# Fitting a two-helix minibinder to an acidic helical protein

A surface that mixes nonpolar patches with acidic and polar side chains poses a double problem: a binder must cover the former without burying the latter away from water or a hydrogen-bonding partner. The target here, an X-X-X-Leu-X-X-Gly heptad repeat-containing protein from Microbacterium, presents such a surface, built mostly from helices. The binder has 64 residues.

Target sequence: MNRRLTAVTVATVALFALTGCTGGNGSDGASPASDQSVEDACSQVDDVMTEATQGIQDIDPSDPAAAASALRTIADGMGEAADSVTNDQVAGILPDLRTAFSSAADSMEAVAAGDTDRATELTTALGDVQGSIDTYTELCGTD

Starting binder: DSDEEDEIKDGMDEILRKLDEVVEELVKDGGDFEEFVEKIYELFYEWLILLRQLQQVRKARRRR

Folding the sequences together gives this model.
Amino acid sequence: MNRRLTAVTVATVALFALTGCTGGNGSDGASPASDQSVEDACSQVDDVMTEATQGIQDIDPSDPAAAASALRTIADGMGEAADSVTNDQVAGILPDLRTAFSSAADSMEAVAAGDTDRATELTTALGDVQGSIDTYTELCGTD
Amino acid sequence: DSDEEDEIKDGMDEILRKLDEVVEELVKDGGDFEEFVEKIYELFYEWLILLRQLQQVRKARRRR
């Protein structure tokens, strides 16, 4: 008889964990600040990314420092978005985006300074950026 | 809906593949930096342009 009651109690504890999951919108009070939707948070990130990338067409192709600065501007934008975004899913991907863009900027600056040993770090860093962008575009996809 | 986005991402990936080849040649040749640096800058710049285009496509889709 007691074995059946024990199993029911375990299931009740699992329901507390599922309460956090029942917010399919990711907003069932588990959010640390506000109930910002994934869509609203993604819109903030999209706006920051759009502004940070607007200057790219004006970059002199012969000025690698300007190109590295563009990546760093994007990284800084991801940091600012991380300060304002409160949705946990979207906020959770922003540090990786910031780190990836910052690493790519560092690698490009090193190559521009003549450090050929760090050229392989540039290709690795840009691969990491594309992986982070895939995560971002998958999470923040348009309906 | 995402076909244009996927094409841009494929282009960025192809540029990284070409960049990796240039970097391998640079490392193998042991410091022929000036010969390869212009190729690295050109590929990197093209990659940046595609990144901007990707974001423009995403912005347009979000607004419909």

All structures and effects described here come from computation, not from experiment. Each variant is made from, and compared with, the best design so far, called the reference. Changes are always in the binder.

1. The first variant combines I40E and R62N, both in helix 2. I40 only grazes target V111 and L122, while R62 lies against target S43, forms a salt bridge with D46 and hydrogen-bonds to the C140 backbone. Predicted binding is essentially unchanged, and the reference stays. E40 rests against target V111, and N62 merely brushes D46. New contacts from binder L16 and F36 may offset what is lost.

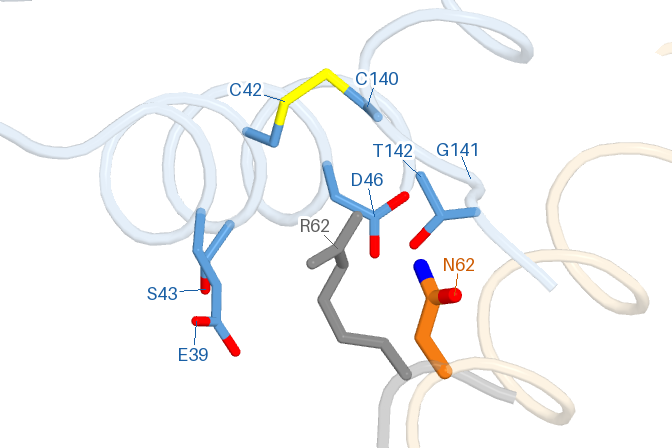
R62N near target S43, D46 and C140, with the old side chain in gray, the new one in orange and target residues in blue. The close-ups each come from a single predicted structure, whose polar contacts are dashed; some don't hold up in repeat predictions, and the text doesn't count them.

2. Y41F removes the hydroxyl from a ring lying on target P64 and M108, while R62I replaces the arginine paired with target D46. The pair brings neither a predicted gain nor a loss and is set aside. F41 keeps both partners and adds target A112, and I62 touches D46 without pairing with its charge. The ring, rather than its hydroxyl, probably does the work at position 41.

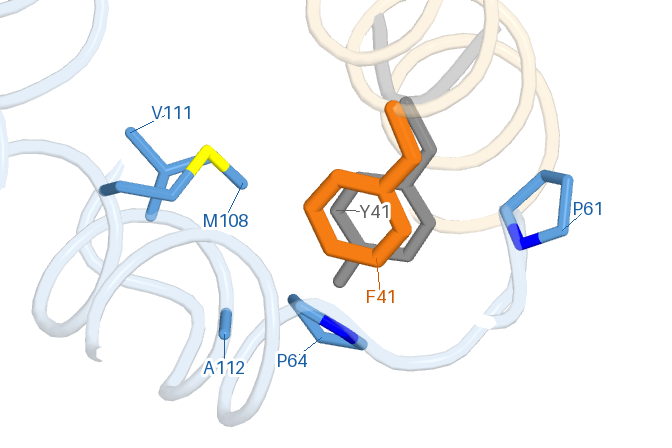
Y41F with target P61, P64, M108, V111 and A112.

3. D1L alters the N-terminal residue, which just reaches target D143, and M12I alters a helix 1 residue resting on target Q130. The result is a large predicted loss, and both are dropped. The binder cannot be placed on the target with confidence, so contacts offer no explanation, and neither change can be singled out.

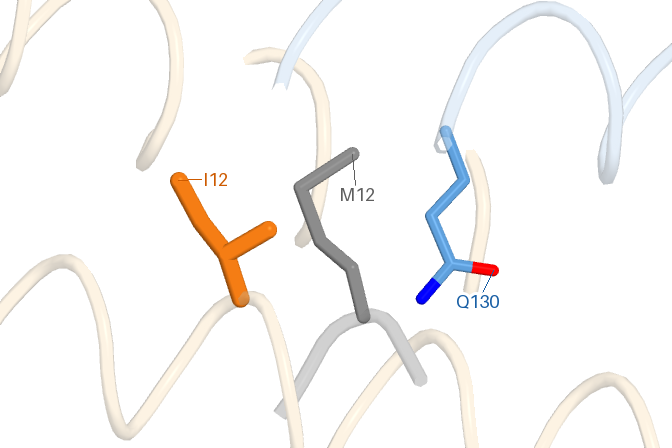
M12I beside target Q130.

4. R62A, made alone, strips away the side chain that engages target S43, D46 and the C140 backbone. Predicted binding holds level, so the reference remains. A62 makes no lasting contact. The arginine appears dispensable, perhaps because its salt bridge is exposed to water and binder R58 also pairs with target D46.

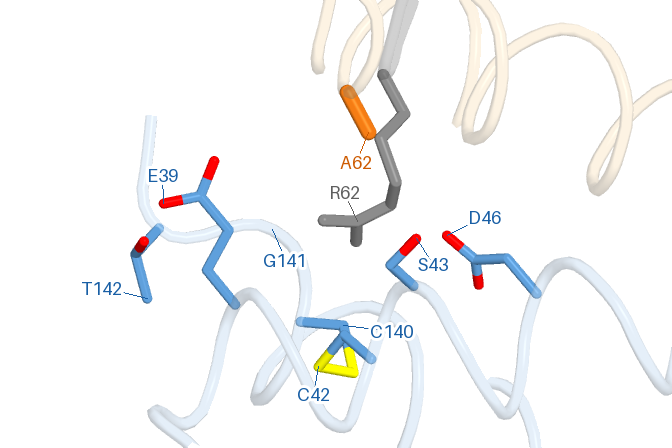
R62A near target S43, D46 and C140.

5. D13S replaces a helix 1 aspartate that skims target Q130, and V37R replaces a helix 2 valine with no persistent target contact. Together they are predicted to strengthen binding, and this variant becomes the reference. S13 hydrogen-bonds to target Q130, while R37 stays clear of the target. Both changes make the binder less negative, which may suit an acidic partner, but their contributions cannot be separated.

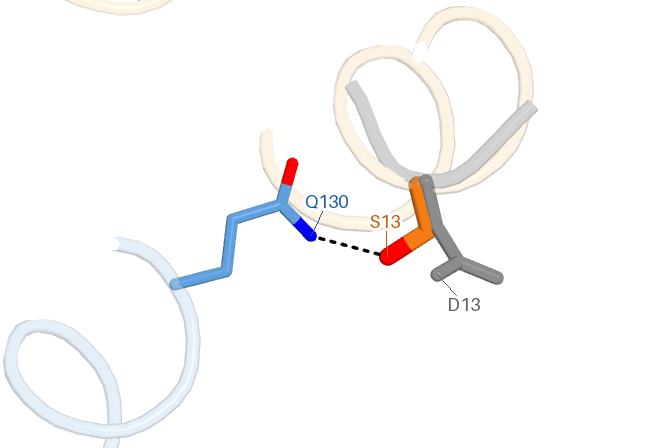
D13S beside target Q130.

6. R52Y puts an aromatic ring in place of a helix 2 arginine lying across target T53, I56 and Q57. There is no appreciable predicted effect, and the change is not kept. Y52 covers the same residues, suggesting that the arginine serves here through its nonpolar stem more than its charge.

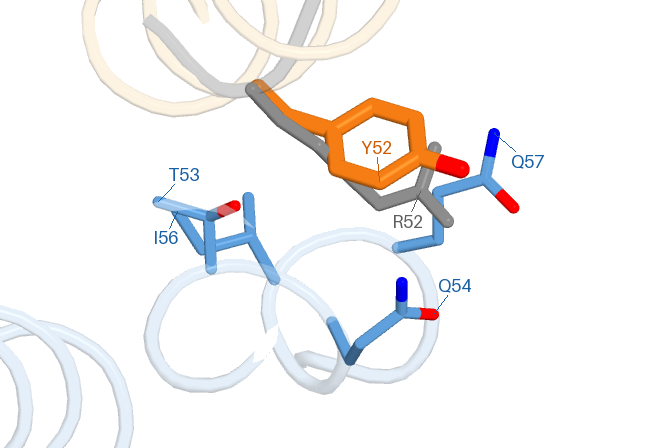
R52Y with target T53, Q54, I56 and Q57.

7. I40F enlarges a residue at the fringe of target V111 and L122, while L48A shrinks one seated among target I56, A67 and L71. The variant comes out even with the reference in predicted binding and is not adopted. F40 reaches target M108, L122 and T123, whereas A48 retains only I56. Added packing at one position may compensate for lost packing at the other, so this does not show that L48 is expendable.

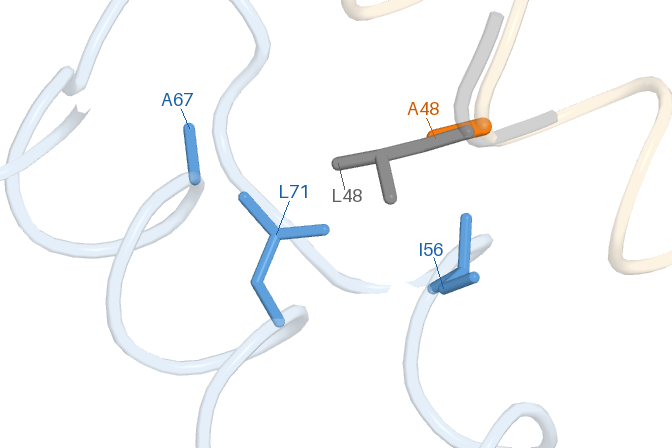
L48A with target I56, A67 and L71.

8. R58F replaces a helix 2 arginine that pairs with target D46, lies along Y136 and T137, and hydrogen-bonds to the C140 backbone. Predicted binding scarcely moves, and R58 stays. F58 gives up the polar bonds but sits against target Y136, T137 and C140. Covering this patch with a ring seems about as useful as the arginine's mixed interactions.

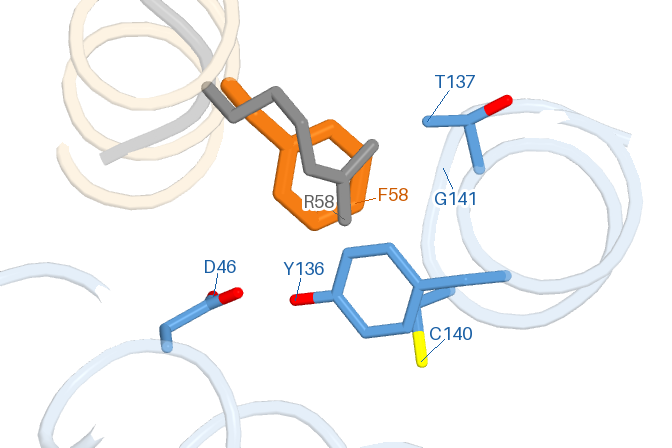
R58F with target D46, Y136, T137, C140 and G141.

9. R52N shortens the side chain spanning target T53, I56 and Q57. No clear predicted gain or loss follows, and the reference stands. N52 touches only target I56. Since tyrosine and asparagine both serve, neither the charge nor the wider coverage at this position appears essential.

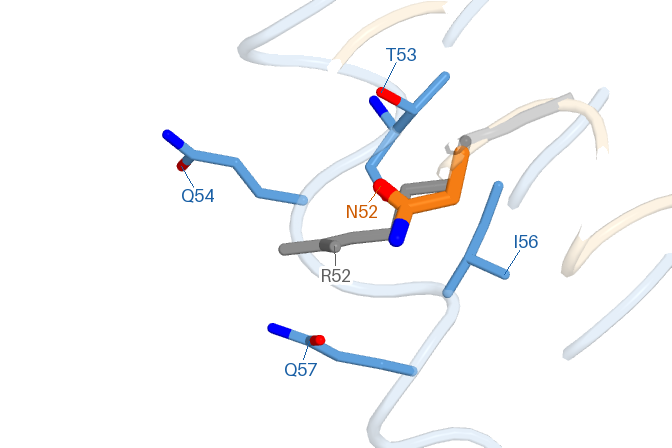
R52N with target T53, Q54, I56 and Q57.

10. V27F enlarges a helix 1 residue that grazes target T120, and F44V removes a helix 2 ring set among target A67, L71, M108 and L126. The outcome is a predicted gain, and both changes enter the reference. F27 lies against target T116, and V44 keeps only M108. Binder W47 exchanges its packing against target Q130 for I133, binder I49 meets target I56, and the S13 hydrogen bond disappears. A smaller residue at 44 may let helix 2 settle differently, though the new ring at 27 could equally be responsible.

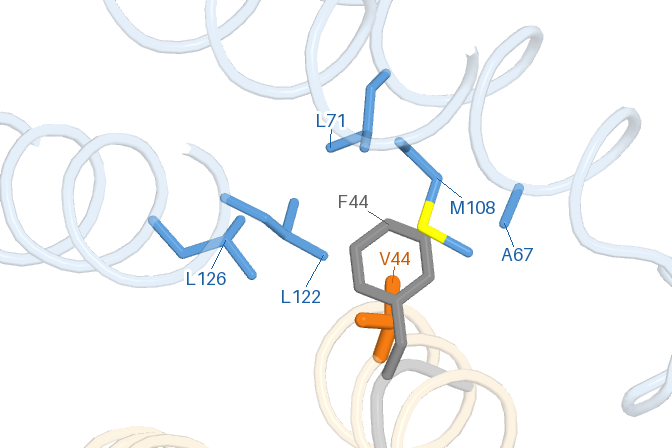
F44V with target A67, L71, M108, L122 and L126.

11. L16I reshapes a helix 1 residue touching target L126 and Q130, and F33L trims a helix 2 residue touching target T116. Predicted binding stays about the same, and neither is retained. Both new side chains keep their predecessors' partners, although hydrogen bonds from binder D20 and R58 are lost. These positions seem to accept more than one nonpolar shape.

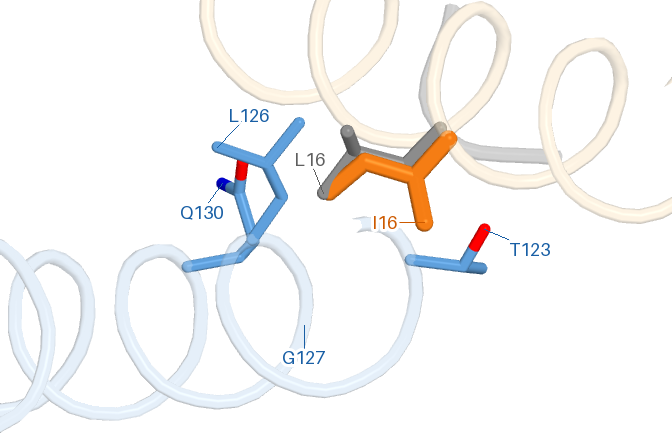
L16I with target T123, L126, G127 and Q130.

12. M12T changes a residue now only lightly touching target Q130 and I133, while Y45V removes a ring lying on the target loop at I59 and P61. This combination is predicted to weaken binding greatly and is discarded. T12 hydrogen-bonds to target Q130, and V45 still meets I59 and P61, but binder K9 loses its bond to target T137 and binder W47 loses target I133. Valine may cover the loop too thinly. Alternatively, threonine, like the isoleucine of variant 3, branches at the β-carbon and may fit poorly at position 12. Neither explanation is tested alone.

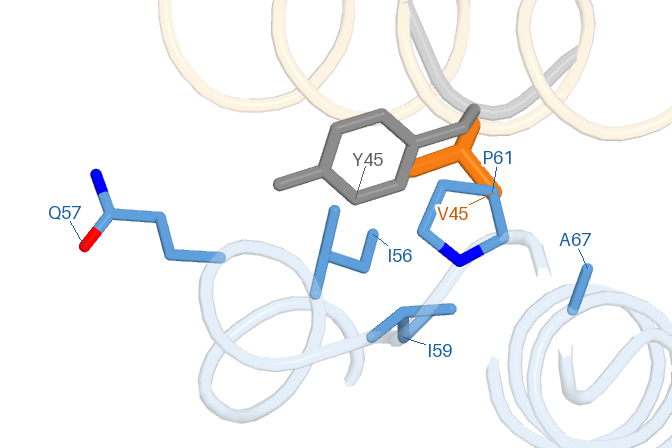
Y45V with target I56, Q57, I59, P61 and A67.

13. D1S removes the carboxylate from the first residue, which has no stable target contact in the reference. It yields a predicted gain and is carried forward. S1 just brushes target D143, and binder K9 gains a backbone hydrogen bond with target Q130. Less repulsion near the target's acidic C-terminus is a plausible reason. Leucine also removed this charge in variant 3, but there M12I may have masked any benefit, or a nonpolar terminus may itself be unsuitable.

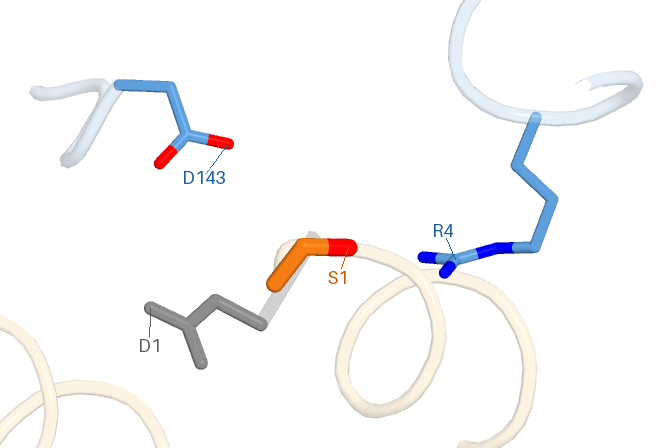
D1S with target R4 and D143.

14. R52Y is now made in the updated reference, where the arginine contacts target T53, Q54 and I56 and hydrogen-bonds to the T50 backbone. The predicted effect is negligible, and R52 remains. Y52 keeps the packing and hydrogen-bonds to target Q57 instead. The exchange looks even, consistent with a tolerant position.

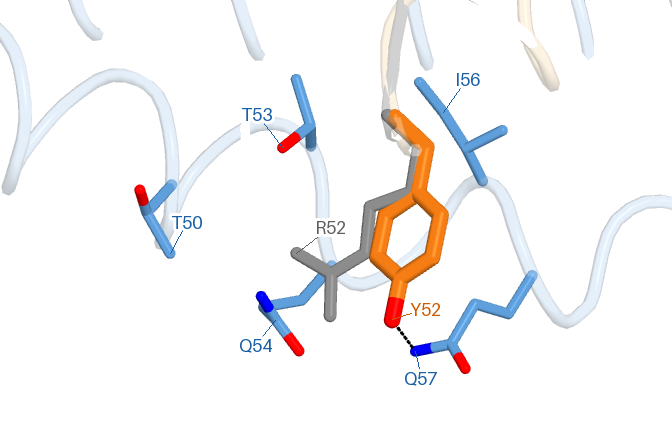
R52Y with target T50, T53, Q54, I56 and Q57.

15. E42T replaces a helix 2 glutamate at the edge of target P61. The variant matches the reference in predicted binding and is passed over. T42 has no regular contact, while binder R62 picks up a salt bridge with target D47. Removing a negative charge is evidently not enough everywhere, perhaps because this one neighbours a proline rather than an acid.

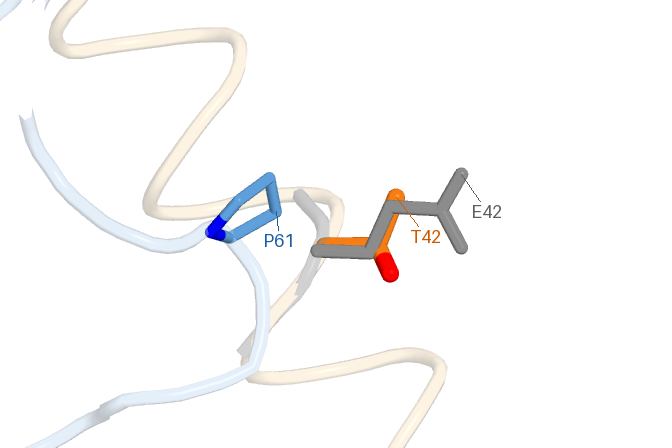
E42T near target P61.

16. E4D shortens a helix 1 residue that stands clear of the target, and K59R alters a helix 2 residue resting on target T50. Predicted binding is little affected, so the reference is unchanged. Binder D4 remains out of contact, R59 only skims target T50, and binder R62 again pairs with target D47. Both changes conserve charge at peripheral positions, which probably explains the small effect.

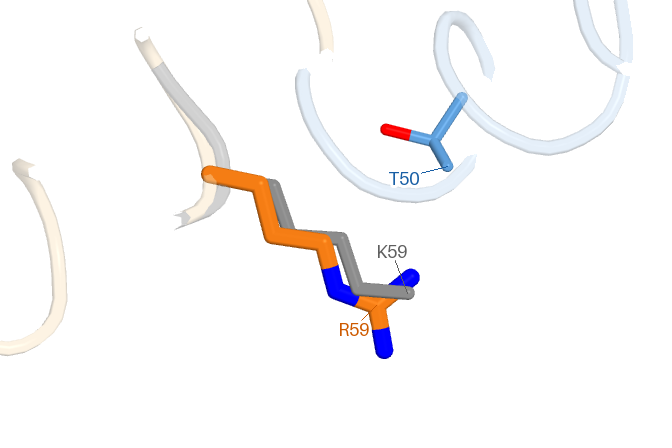
K59R beside target T50.

17. S2M lengthens a residue that grazes target D143, and R61Y replaces an arginine that hydrogen-bonds to target T142 and forms a salt bridge with D143. Together they make no real difference to predicted binding and are left out. M2 lies against target T142 and D143, while Y61 hardly reaches T142. The new packing may balance the lost polar bonds, or this probably flexible tail may contribute little either way.

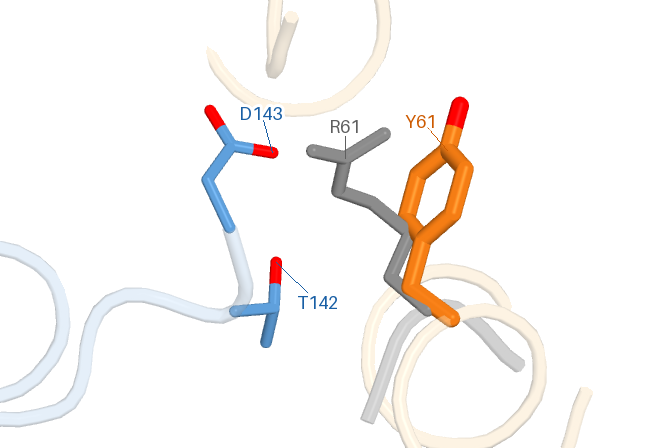
R61Y with target T142 and D143.

The best design overall is variant 13, which carries D1S, D13S, V27F, V37R and F44V. It shows a large predicted gain over the start, and its interface is modelled with confidence.

Final binder: SSDEEDEIKDGMSEILRKLDEVVEELFKDGGDFEEFREKIYELVYEWLILLRQLQQVRKARRRR

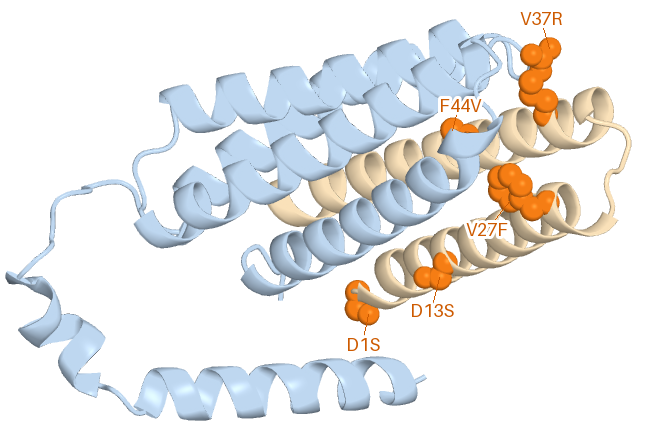
The final complex, with the target in pale blue, the binder in pale orange and side chains that differ from the start as orange spheres.

The predictions favor a nonpolar face on helix 2, with aromatic rings at binder 41 and 45 over target P64, M108, I59 and P61, W47 against target L126 and V129, and L48 and L51 reaching target L71 and F101, respectively. More bulk is not always preferred, since valine at 44 accompanied by phenylalanine at 27 gives a predicted gain. Helix 1 adds nonpolar L16, L19 and V23 along target A119, T123 and L126, with K9 paired to target D134. Several of these residues were never varied, so their importance is inferred from the modelled contacts.

Around this core, the predictions favor a less acidic binder, with a small neutral residue at position 1 and possibly at 13. Binder arginines 58, 61 and 62 complement target D46 and D143, yet each can be replaced in the variants tried, and position 52 is similarly permissive. The combinations to avoid are D1L with M12I and M12T with Y45V, both large predicted losses. Until those changes are separated, the cautious choice is to keep methionine at 12 and tyrosine at 45.